The target is a carrier domain-containing protein from the FCB group of bacteria: MATGTWEKLRMLVSKQFSIHQRHIKPDTNIYADLGADELDILNLSIRVEETFNIHIPNEKLATLRGRAEGIVALIATLSCEQRPARTLGTLNSQGK

The starting binder is a nanobody (VHH) of 112 residues: EVQLVESGGGLVQAGGSLRLSCVASGIIDWLSINAWYRQPPGNERDWVATIHRQKGNIADSVKGRFTVSRDNAKNTLYLQMNSLEPEDTATYYCWDVDQRIWGQGTLVTVSS

The predicted pose of the binder on its target:
């Protein structure tokens, strides 16, 4: 049963910045607290797009410089907006 | 295992308002990510709103008329629908993103 959205984001950030997942909290700022530069933000965006099967519009990239909770909200919104409901629930509506 | 139950649907005249509720039988905590979808008659389910903690997002088609909120103490998700139009007629579903569980739906009928 799948790793949740938060856990997946923590794993991506942990790998990208070589820090333990337990140090990544909802109010962690990827840019200010983890010392990300613009290449780090771009690389993170690519890995997020791949992991969650979404497209992050350029005007939304600034969200990745902010708090982790905002990134989770963006991922969730894009996932819902960009995927037809038939692909979300038909195979997993019974909790699988 | 989480179960989701929607309520608050009914018949309403155009221009009216309605508040839908979705009660969770499991834990909705600050990490939970929930959404509202709607399925108009004869069509597929369409995304309406997403909420994570206190941050909600609304589909462009209903932005300005619908808002989403939740009350963690009551394990309840809300969809406030204002300025309703016949095109809003649909069965409304709540969805838990990570548990991948649909509620059973509540019917909203907006008469002209």
């Amino acid at each position: 049963m799948a790793t949740g959205t938060w856990e997946k984001l923590r794993m991506l950030v942990s790998k990208q910045f070589s820090i333990h997942q337990r140090h990544i909290k909802p109010d962690t700022n990827i840019y200010a607290d983890l010392g990300a530069d613009e290449l780090d933000i771009l690389n993170l965006s690519i890995r997020v797009e791949e992991t969650f099967n979404i497209h992050i519009p350029n005007e939304k990239l600034a969200t990745l410089r902010g708090r982790a909770e905002g990134i989770v909200a963006l991922i969730a919104t894009l996932s819902c907006e960009q995927r037809p409901a038939r692909t979300l629930g038909t195979l997993n509506s019974q909790g699988k | 295992e989480v179960q989701l139950v929607e309520s608050g649907g009914g018949l309403v005249q155009a221009g009216g308002s309605l508040r839908l509720s979705c009660v969770a039988s499991g834990i909705i905590d600050w990490l939970s990510i929930n959404a509202w979808y709607r399925q108009p008659p004869g069509n597929e389910r369409d995304w309406v709103a997403t909420i994570h903690r206190q941050k909600g997002n609304i589909a462009d088609s209903v932005k300005g008329r619908f808002t989403v909120s939740r009350d963690n103490a009551k394990n309840t998700l809300y969809l406030q629908m204002n300025s309703l139009e016949p095109e809003d007629t649909a069965t409304y579903y709540c969805w838990d993103v990570d548990q991948r569980i649909w509620g059973q739906g509540t019917l909203v009928t907006v008469s002209s």

The site spans the target's helical residues T5, W6 and much of E69 to T87, along with loop residues G4, P26 and L88 to N92. Numbering runs sequentially along each chain, not by an antibody scheme. All structures and binding changes here are computed, not measured in a lab. Each candidate makes replacements in the parent, the best binder so far.

What is the predicted binding consequence of H52A/K55V?

Result: Enhanced binding is predicted, and this candidate becomes the parent. In CDR2, H52 hydrogen-bonds to target W6 and lies against target W6, V72 and A73; alanine keeps only A73. K55 hardly reaches target E69, whereas valine rests on target A73. Binder W102 also picks up target L91. Compact nonpolar side chains may suit this helix face, though neither replacement can be credited alone.

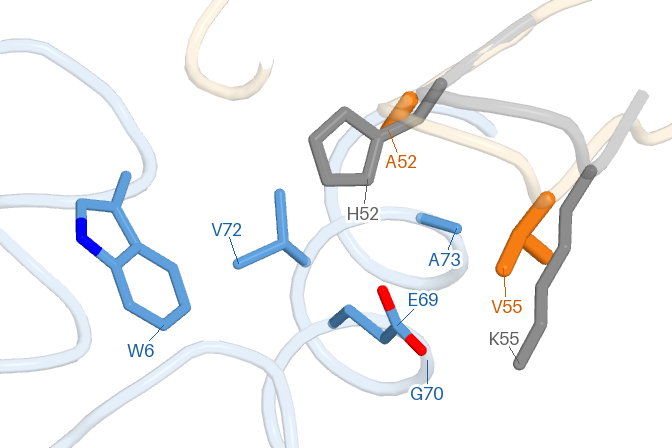
H52A/K55V beside target W6, E69, V72 and A73, with old side chains gray, new ones orange and target residues blue. Here and below, any dashes link polar atoms that lie close in one sampled model; the text goes by what most predictions agree on, which may be fewer bonds.

True or false: with W30S, is the binder predicted to bind less well than the parent?

Result: False; it is predicted to bind better and becomes the parent. The CDR1 tryptophan leans on target W6 and P26, while serine makes no lasting contact, and binder W102 lets go of target L91. These losses do not explain the gain.

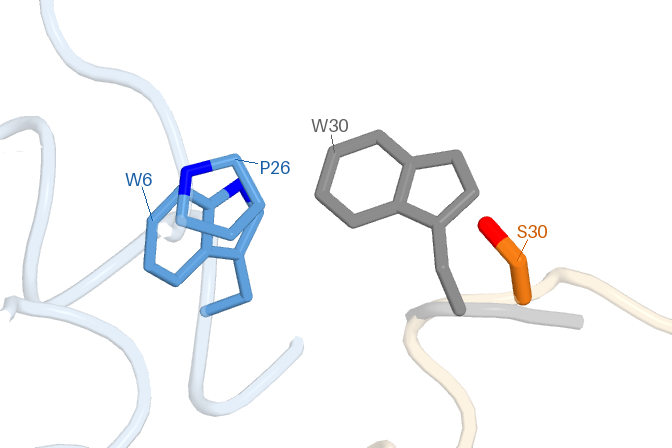
W30S with target W6 and P26.

Up, down, or flat: where does predicted binding go after A35V/N57R?

Result: Sharply down. In the parent, A35 in CDR1 grazes target C80, and N57 in CDR2 hydrogen-bonds to target T77. The candidate docks differently, with valine just brushing target I46 and arginine forming a salt bridge to target E49 and hydrogen bonds to target I56 and N58. Either larger side chain might spoil the original fit.

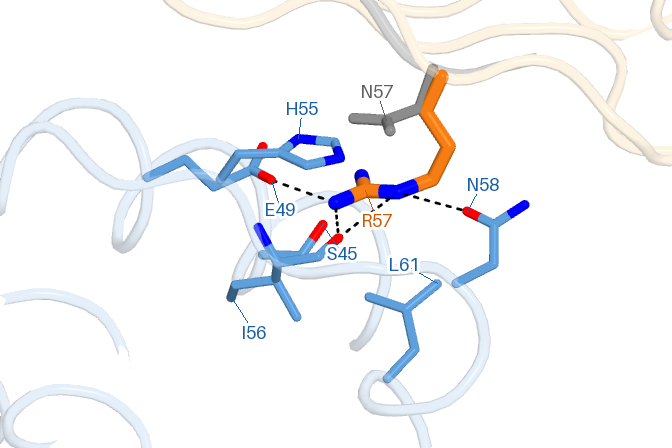
N57R near target E49, I56, N58 and L61, with the old binder laid onto the new pose.

Is T50Y/N57D likely to make the binder stickier?

Result: No, it is predicted to be far less sticky. The parent's T50, in CDR2, sits against target A76 and T77, beside N57's hydrogen bond. The candidate finds no reliable docking position, so crowding by tyrosine or an ill-placed charge can only be suspected.

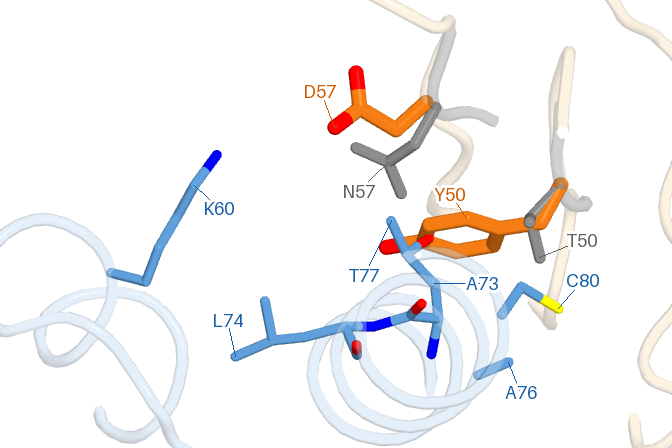
T50Y/N57D laid onto the parent's pose, near target A73, A76, T77 and C80.

How does predicted affinity change with D98E?

Result: Predicted affinity falls. In CDR3, both acids hydrogen-bond to target T5, including its backbone, and touch target G4. The longer glutamate no longer nestles against T5, which may account for the cost.

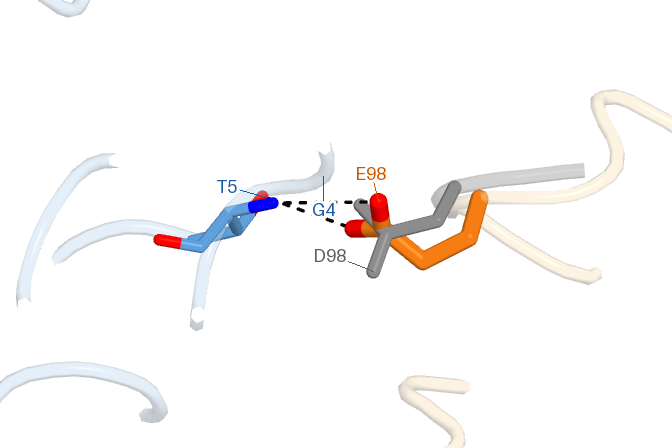
D98E with target G4 and T5.

What does T50I/R100S do to predicted binding?

Result: Reduced binding is predicted. Isoleucine keeps threonine's contacts with target A76 and T77, while serine gives up the contact that R100, in CDR3, makes with target L91. Arginine's long stem can cover a leucine, but either replacement could be responsible.

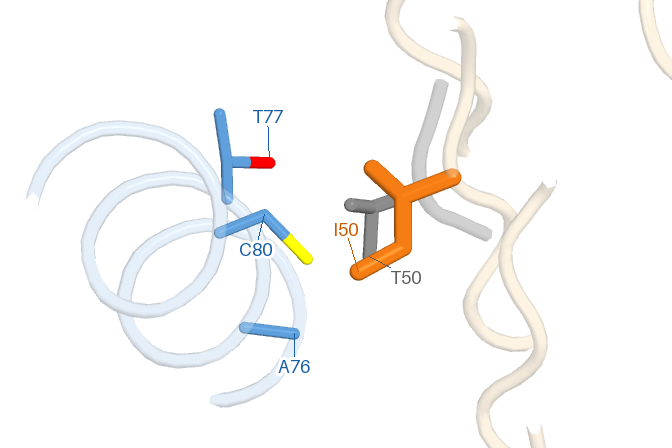
T50I with target A76, T77 and C80.

True or false: does T50D/R100G weaken predicted binding?

Result: True, and by a wide margin. The parent's contacts with target A76, T77 and L91 give way to an uncertain docking. A charge pressed against the helix could be costly, as could a more flexible CDR3.

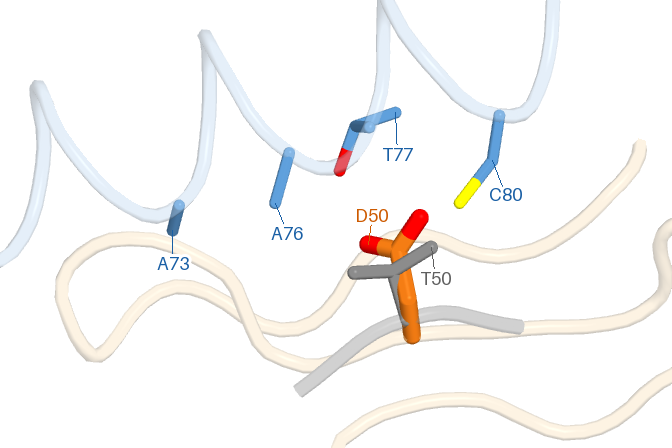
T50D laid onto the parent's pose, near target A76, T77 and C80.

Up, down, or flat: what is predicted for binding after N57M?

Result: Down. Methionine spreads across target A73, L74 and T77 but loses asparagine's hydrogen bond to T77. That bond seems worth more than the added nonpolar contact.

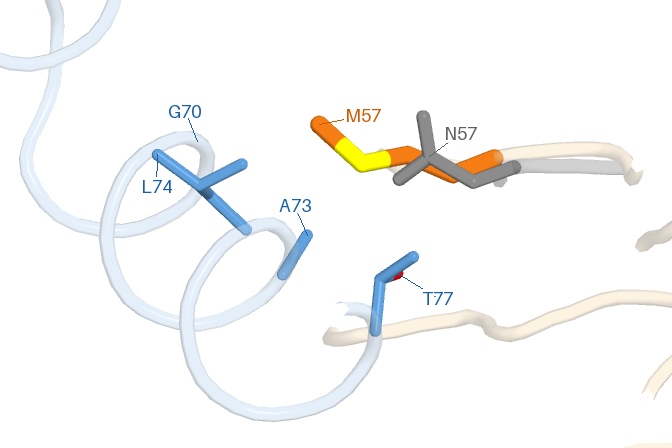
N57M with target A73, L74 and T77.

Would A35N be expected to make the binder stickier?

Result: No, far less sticky is the prediction. Alanine only skims target C80, yet with asparagine the complex cannot be placed with confidence. Together with the earlier valine candidate, this suggests little room at position 35.

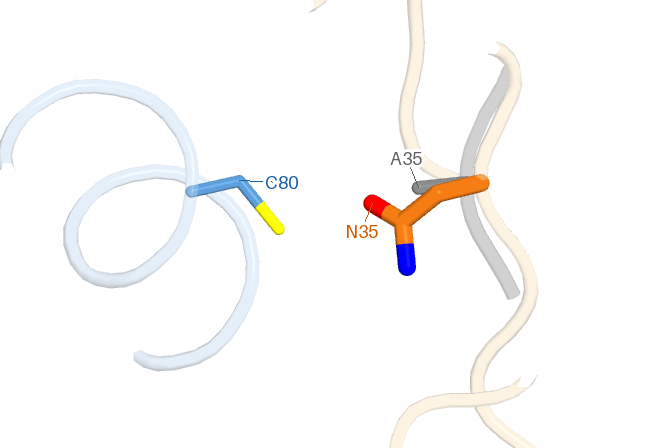
A35N with target C80.

What happens to predicted affinity with T50L/N57V?

Result: Predicted affinity falls. Leucine retains target A76 but loses target T77, and valine touches T77 without being able to hydrogen-bond to it. This fits a preference for a polar partner there, although the two effects are not separated.

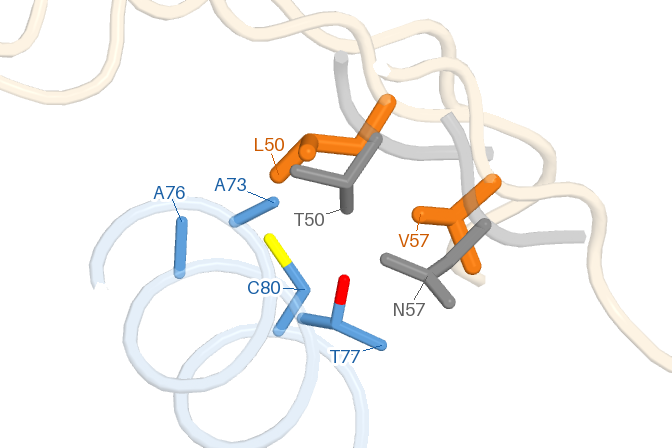
T50L/N57V with target A73, A76 and T77.

How would you summarise the predicted effect of D98Q/R100D?

Result: Greatly reduced binding is predicted. The parent's CDR3 holds target T5 through D98 and target L91 through R100, while the candidate has no dependable pose. Removing one charge and reversing another may unsettle the loop.

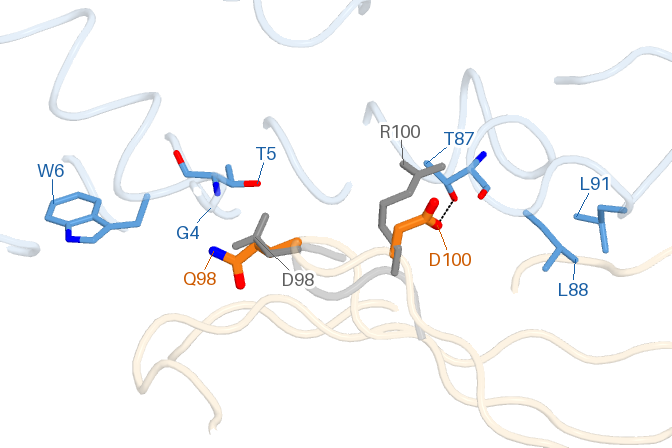
D98Q/R100D with target G4, T5, L88 and L91.

True or false: with I33Y, does predicted binding fall short of the parent's?

Result: True, it is predicted to bind less well. In CDR1, tyrosine keeps isoleucine's contacts with target T5 and V72 and adds target A76, while binder Y37 gains a hydrogen bond to the backbone of target C80. The contacts alone do not account for the decline.

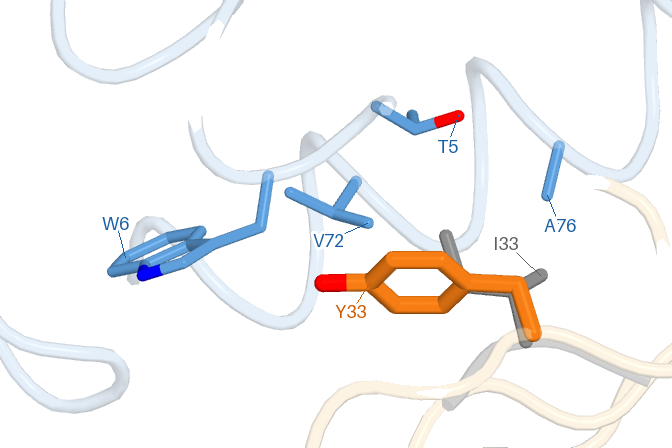
I33Y with target T5, V72 and A76.

Up, down, or flat: which way does N57M/D98E move predicted binding?

Result: Down. Methionine again trades the hydrogen bond to target T77 for nonpolar contact. Glutamate keeps its bonds to target T5 but no longer lies against G4 or T5. Each replacement is unfavorable alone, and pairing them rescues neither.

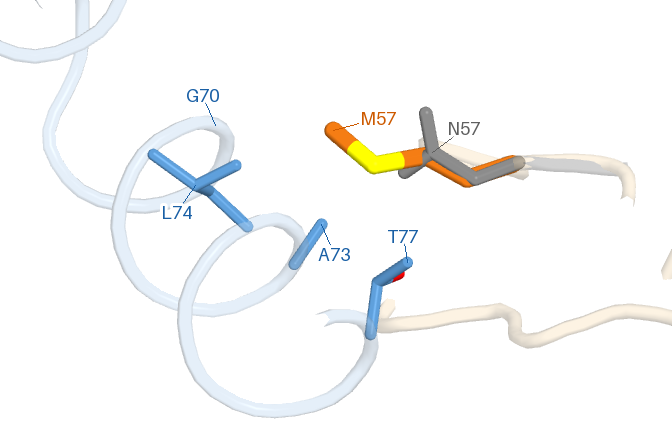
N57M with target A73, L74 and T77.

Is W95F/I101Y likely to make the binder stickier?

Result: No, predicted binding is about unchanged, so the parent stays. In CDR3, phenylalanine covers target L88 as tryptophan does. I101 scarcely meets target N92, while tyrosine reaches target L91 with no evident benefit. A smaller aromatic ring appears sufficient at position 95.

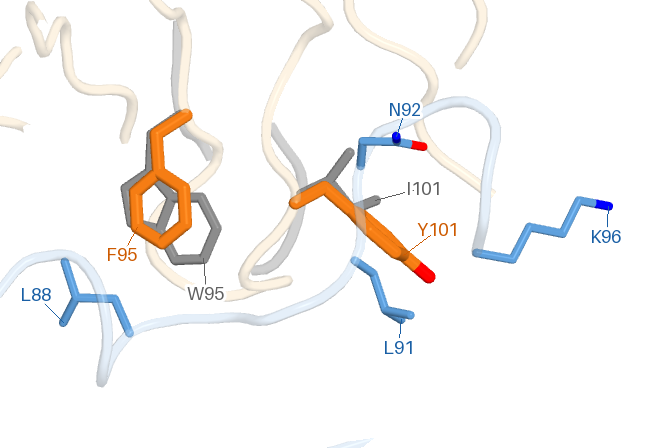
W95F/I101Y with target L88, L91 and N92.

What change in predicted affinity follows R53F/D98E?

Result: Predicted affinity rises, and this candidate becomes the parent. In CDR2, phenylalanine gives up arginine's salt bridge to target E69, still touches target P26 and E69, and adds target W6 and V72. Binder A52 gains target V72, binder W102 regains target L91, and E98 keeps the hydrogen bonds to target T5. Since D98E alone is unfavorable, the gain probably comes from R53F, whose ring suits this largely nonpolar patch.

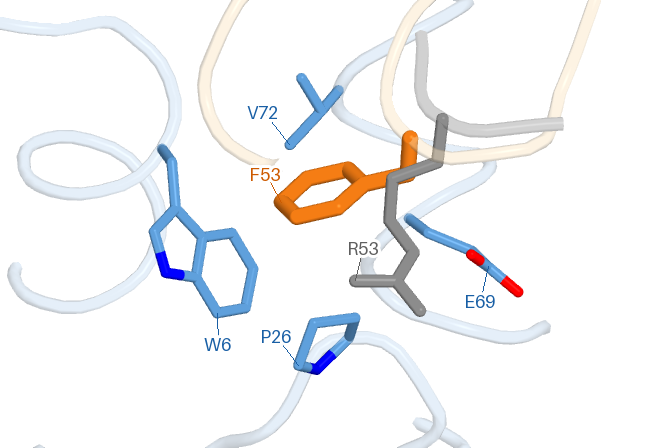
R53F with target W6, P26, E69 and V72.

What consequence for binding is predicted for N57M/R100D?

Result: Reduced binding is predicted. In this parent, N57 hydrogen-bonds to target T77 and the backbone of target A73, and R100 rests on target L88. Methionine offers only nonpolar contact, and aspartate has no stable partner. The binder shifts, losing some contact with target A85 and G89. The missing hydrogen bonds are again a plausible cause.

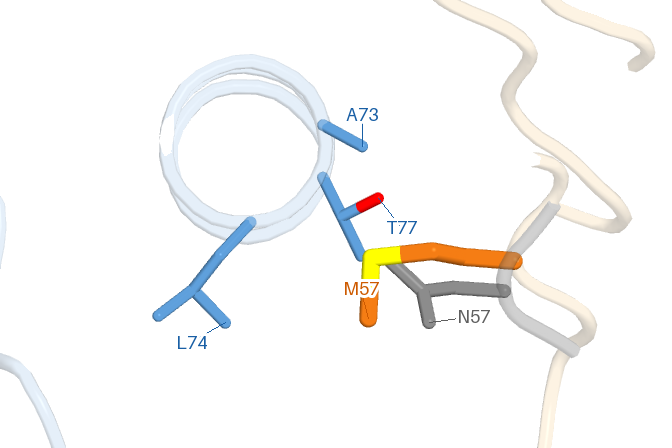
N57M with target A73, L74 and T77.

True or false: does V97D/R100D lower predicted binding?

Result: False; it is predicted to bind about as well, and the parent stays. V97, in CDR3, only grazes target C80, but in a shifted pose D97 hydrogen-bonds to the backbone of target T5, a bond that binder E98 loses. D100 exchanges contact with target L88 for a backbone hydrogen bond to target G89. Gains and losses seem to cancel, so arginine is not indispensable at position 100.

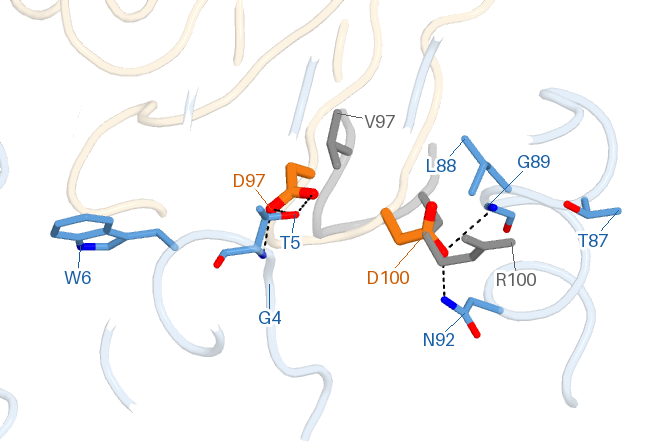
V97D/R100D with target T5, L88 and G89.

Up, down, or flat: how does predicted binding respond to T50Q/W95Q?

Result: Steeply down. Q50 keeps target A76 and adds a hydrogen bond to target T77, but Q95 abandons tryptophan's hold on target L88 and G89 and hardly reaches target R83. The binder slides, and its Y37 loses target C80 and A85. Lost nonpolar cover is a plausible cause, though a longer residue at 50 may contribute.

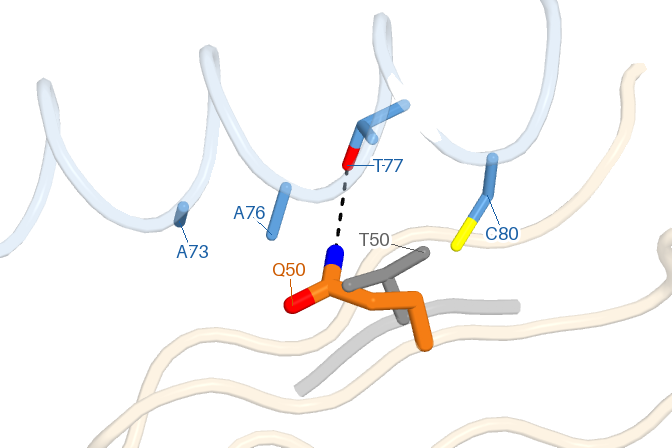
T50Q with target A76, T77 and C80.

Should we expect T50A/W95L to make the binder stickier?

Result: No, predicted binding is essentially unchanged, and the parent stays. Alanine loses target A76 and only brushes target T77, while leucine keeps target L88 but not G89. Binder Y37 and R100 gain backbone hydrogen bonds to target C80 and T87, respectively, which may compensate. Position 95 apparently need not be aromatic.

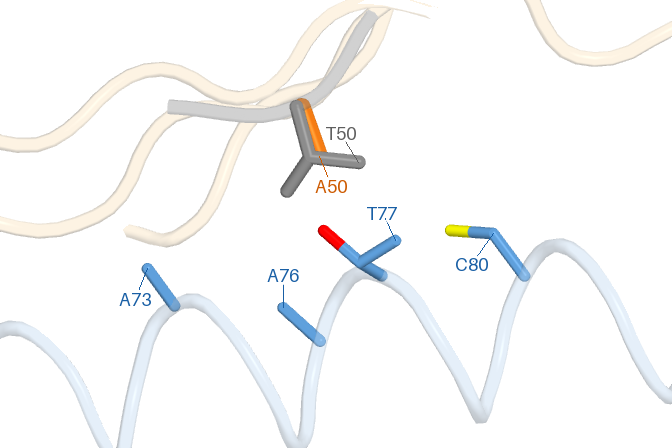
T50A with target A76, T77 and C80.

The best design overall carries W30S/H52A/R53F/K55V/D98E. It has a confidently modelled interface and is predicted to bind far better than the start: EVQLVESGGGLVQAGGSLRLSCVASGIIDSLSINAWYRQPPGNERDWVATIAFQVGNIADSVKGRFTVSRDNAKNTLYLQMNSLEPEDTATYYCWDVEQRIWGQGTLVTVSS

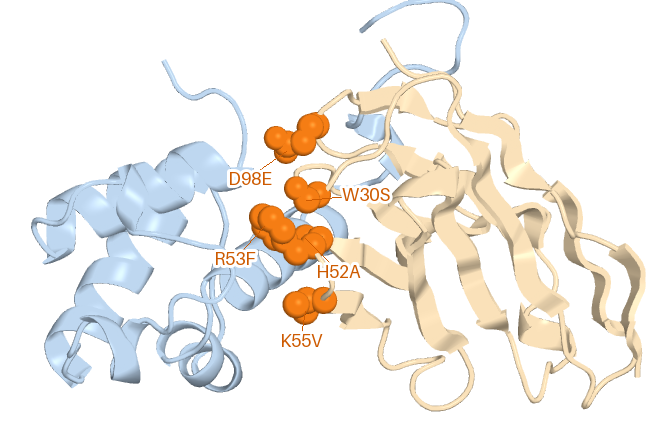
The final complex, with the target pale blue, the binder pale orange and side chains that differ from the start as orange spheres.

What, then, does this target want? The predictions favor a nonpolar CDR2 surface: an aromatic ring at 53 against target W6, P26 and V72, and the compact pair A52 and V55 over target A73. They favor asparagine at 57 to hydrogen-bond with target T77, an acidic CDR3 residue to bond with target T5, and a hydrophobic side chain at 95 over target L88. Serine is preferred to tryptophan at 30, and isoleucine to tyrosine at 33. The binder's unchanged framework residues Y37, R45, W47 and W102 carry the rest of the modelled interface, from target T77 to L91.

The predictions argue against enlarging A35 or giving up N57's hydrogen bonding. Less firmly, because these replacements come only in pairs, they disfavor bulky or charged residues at 50 and a polar residue at 95. Extra contacts alone do not ensure better predicted binding.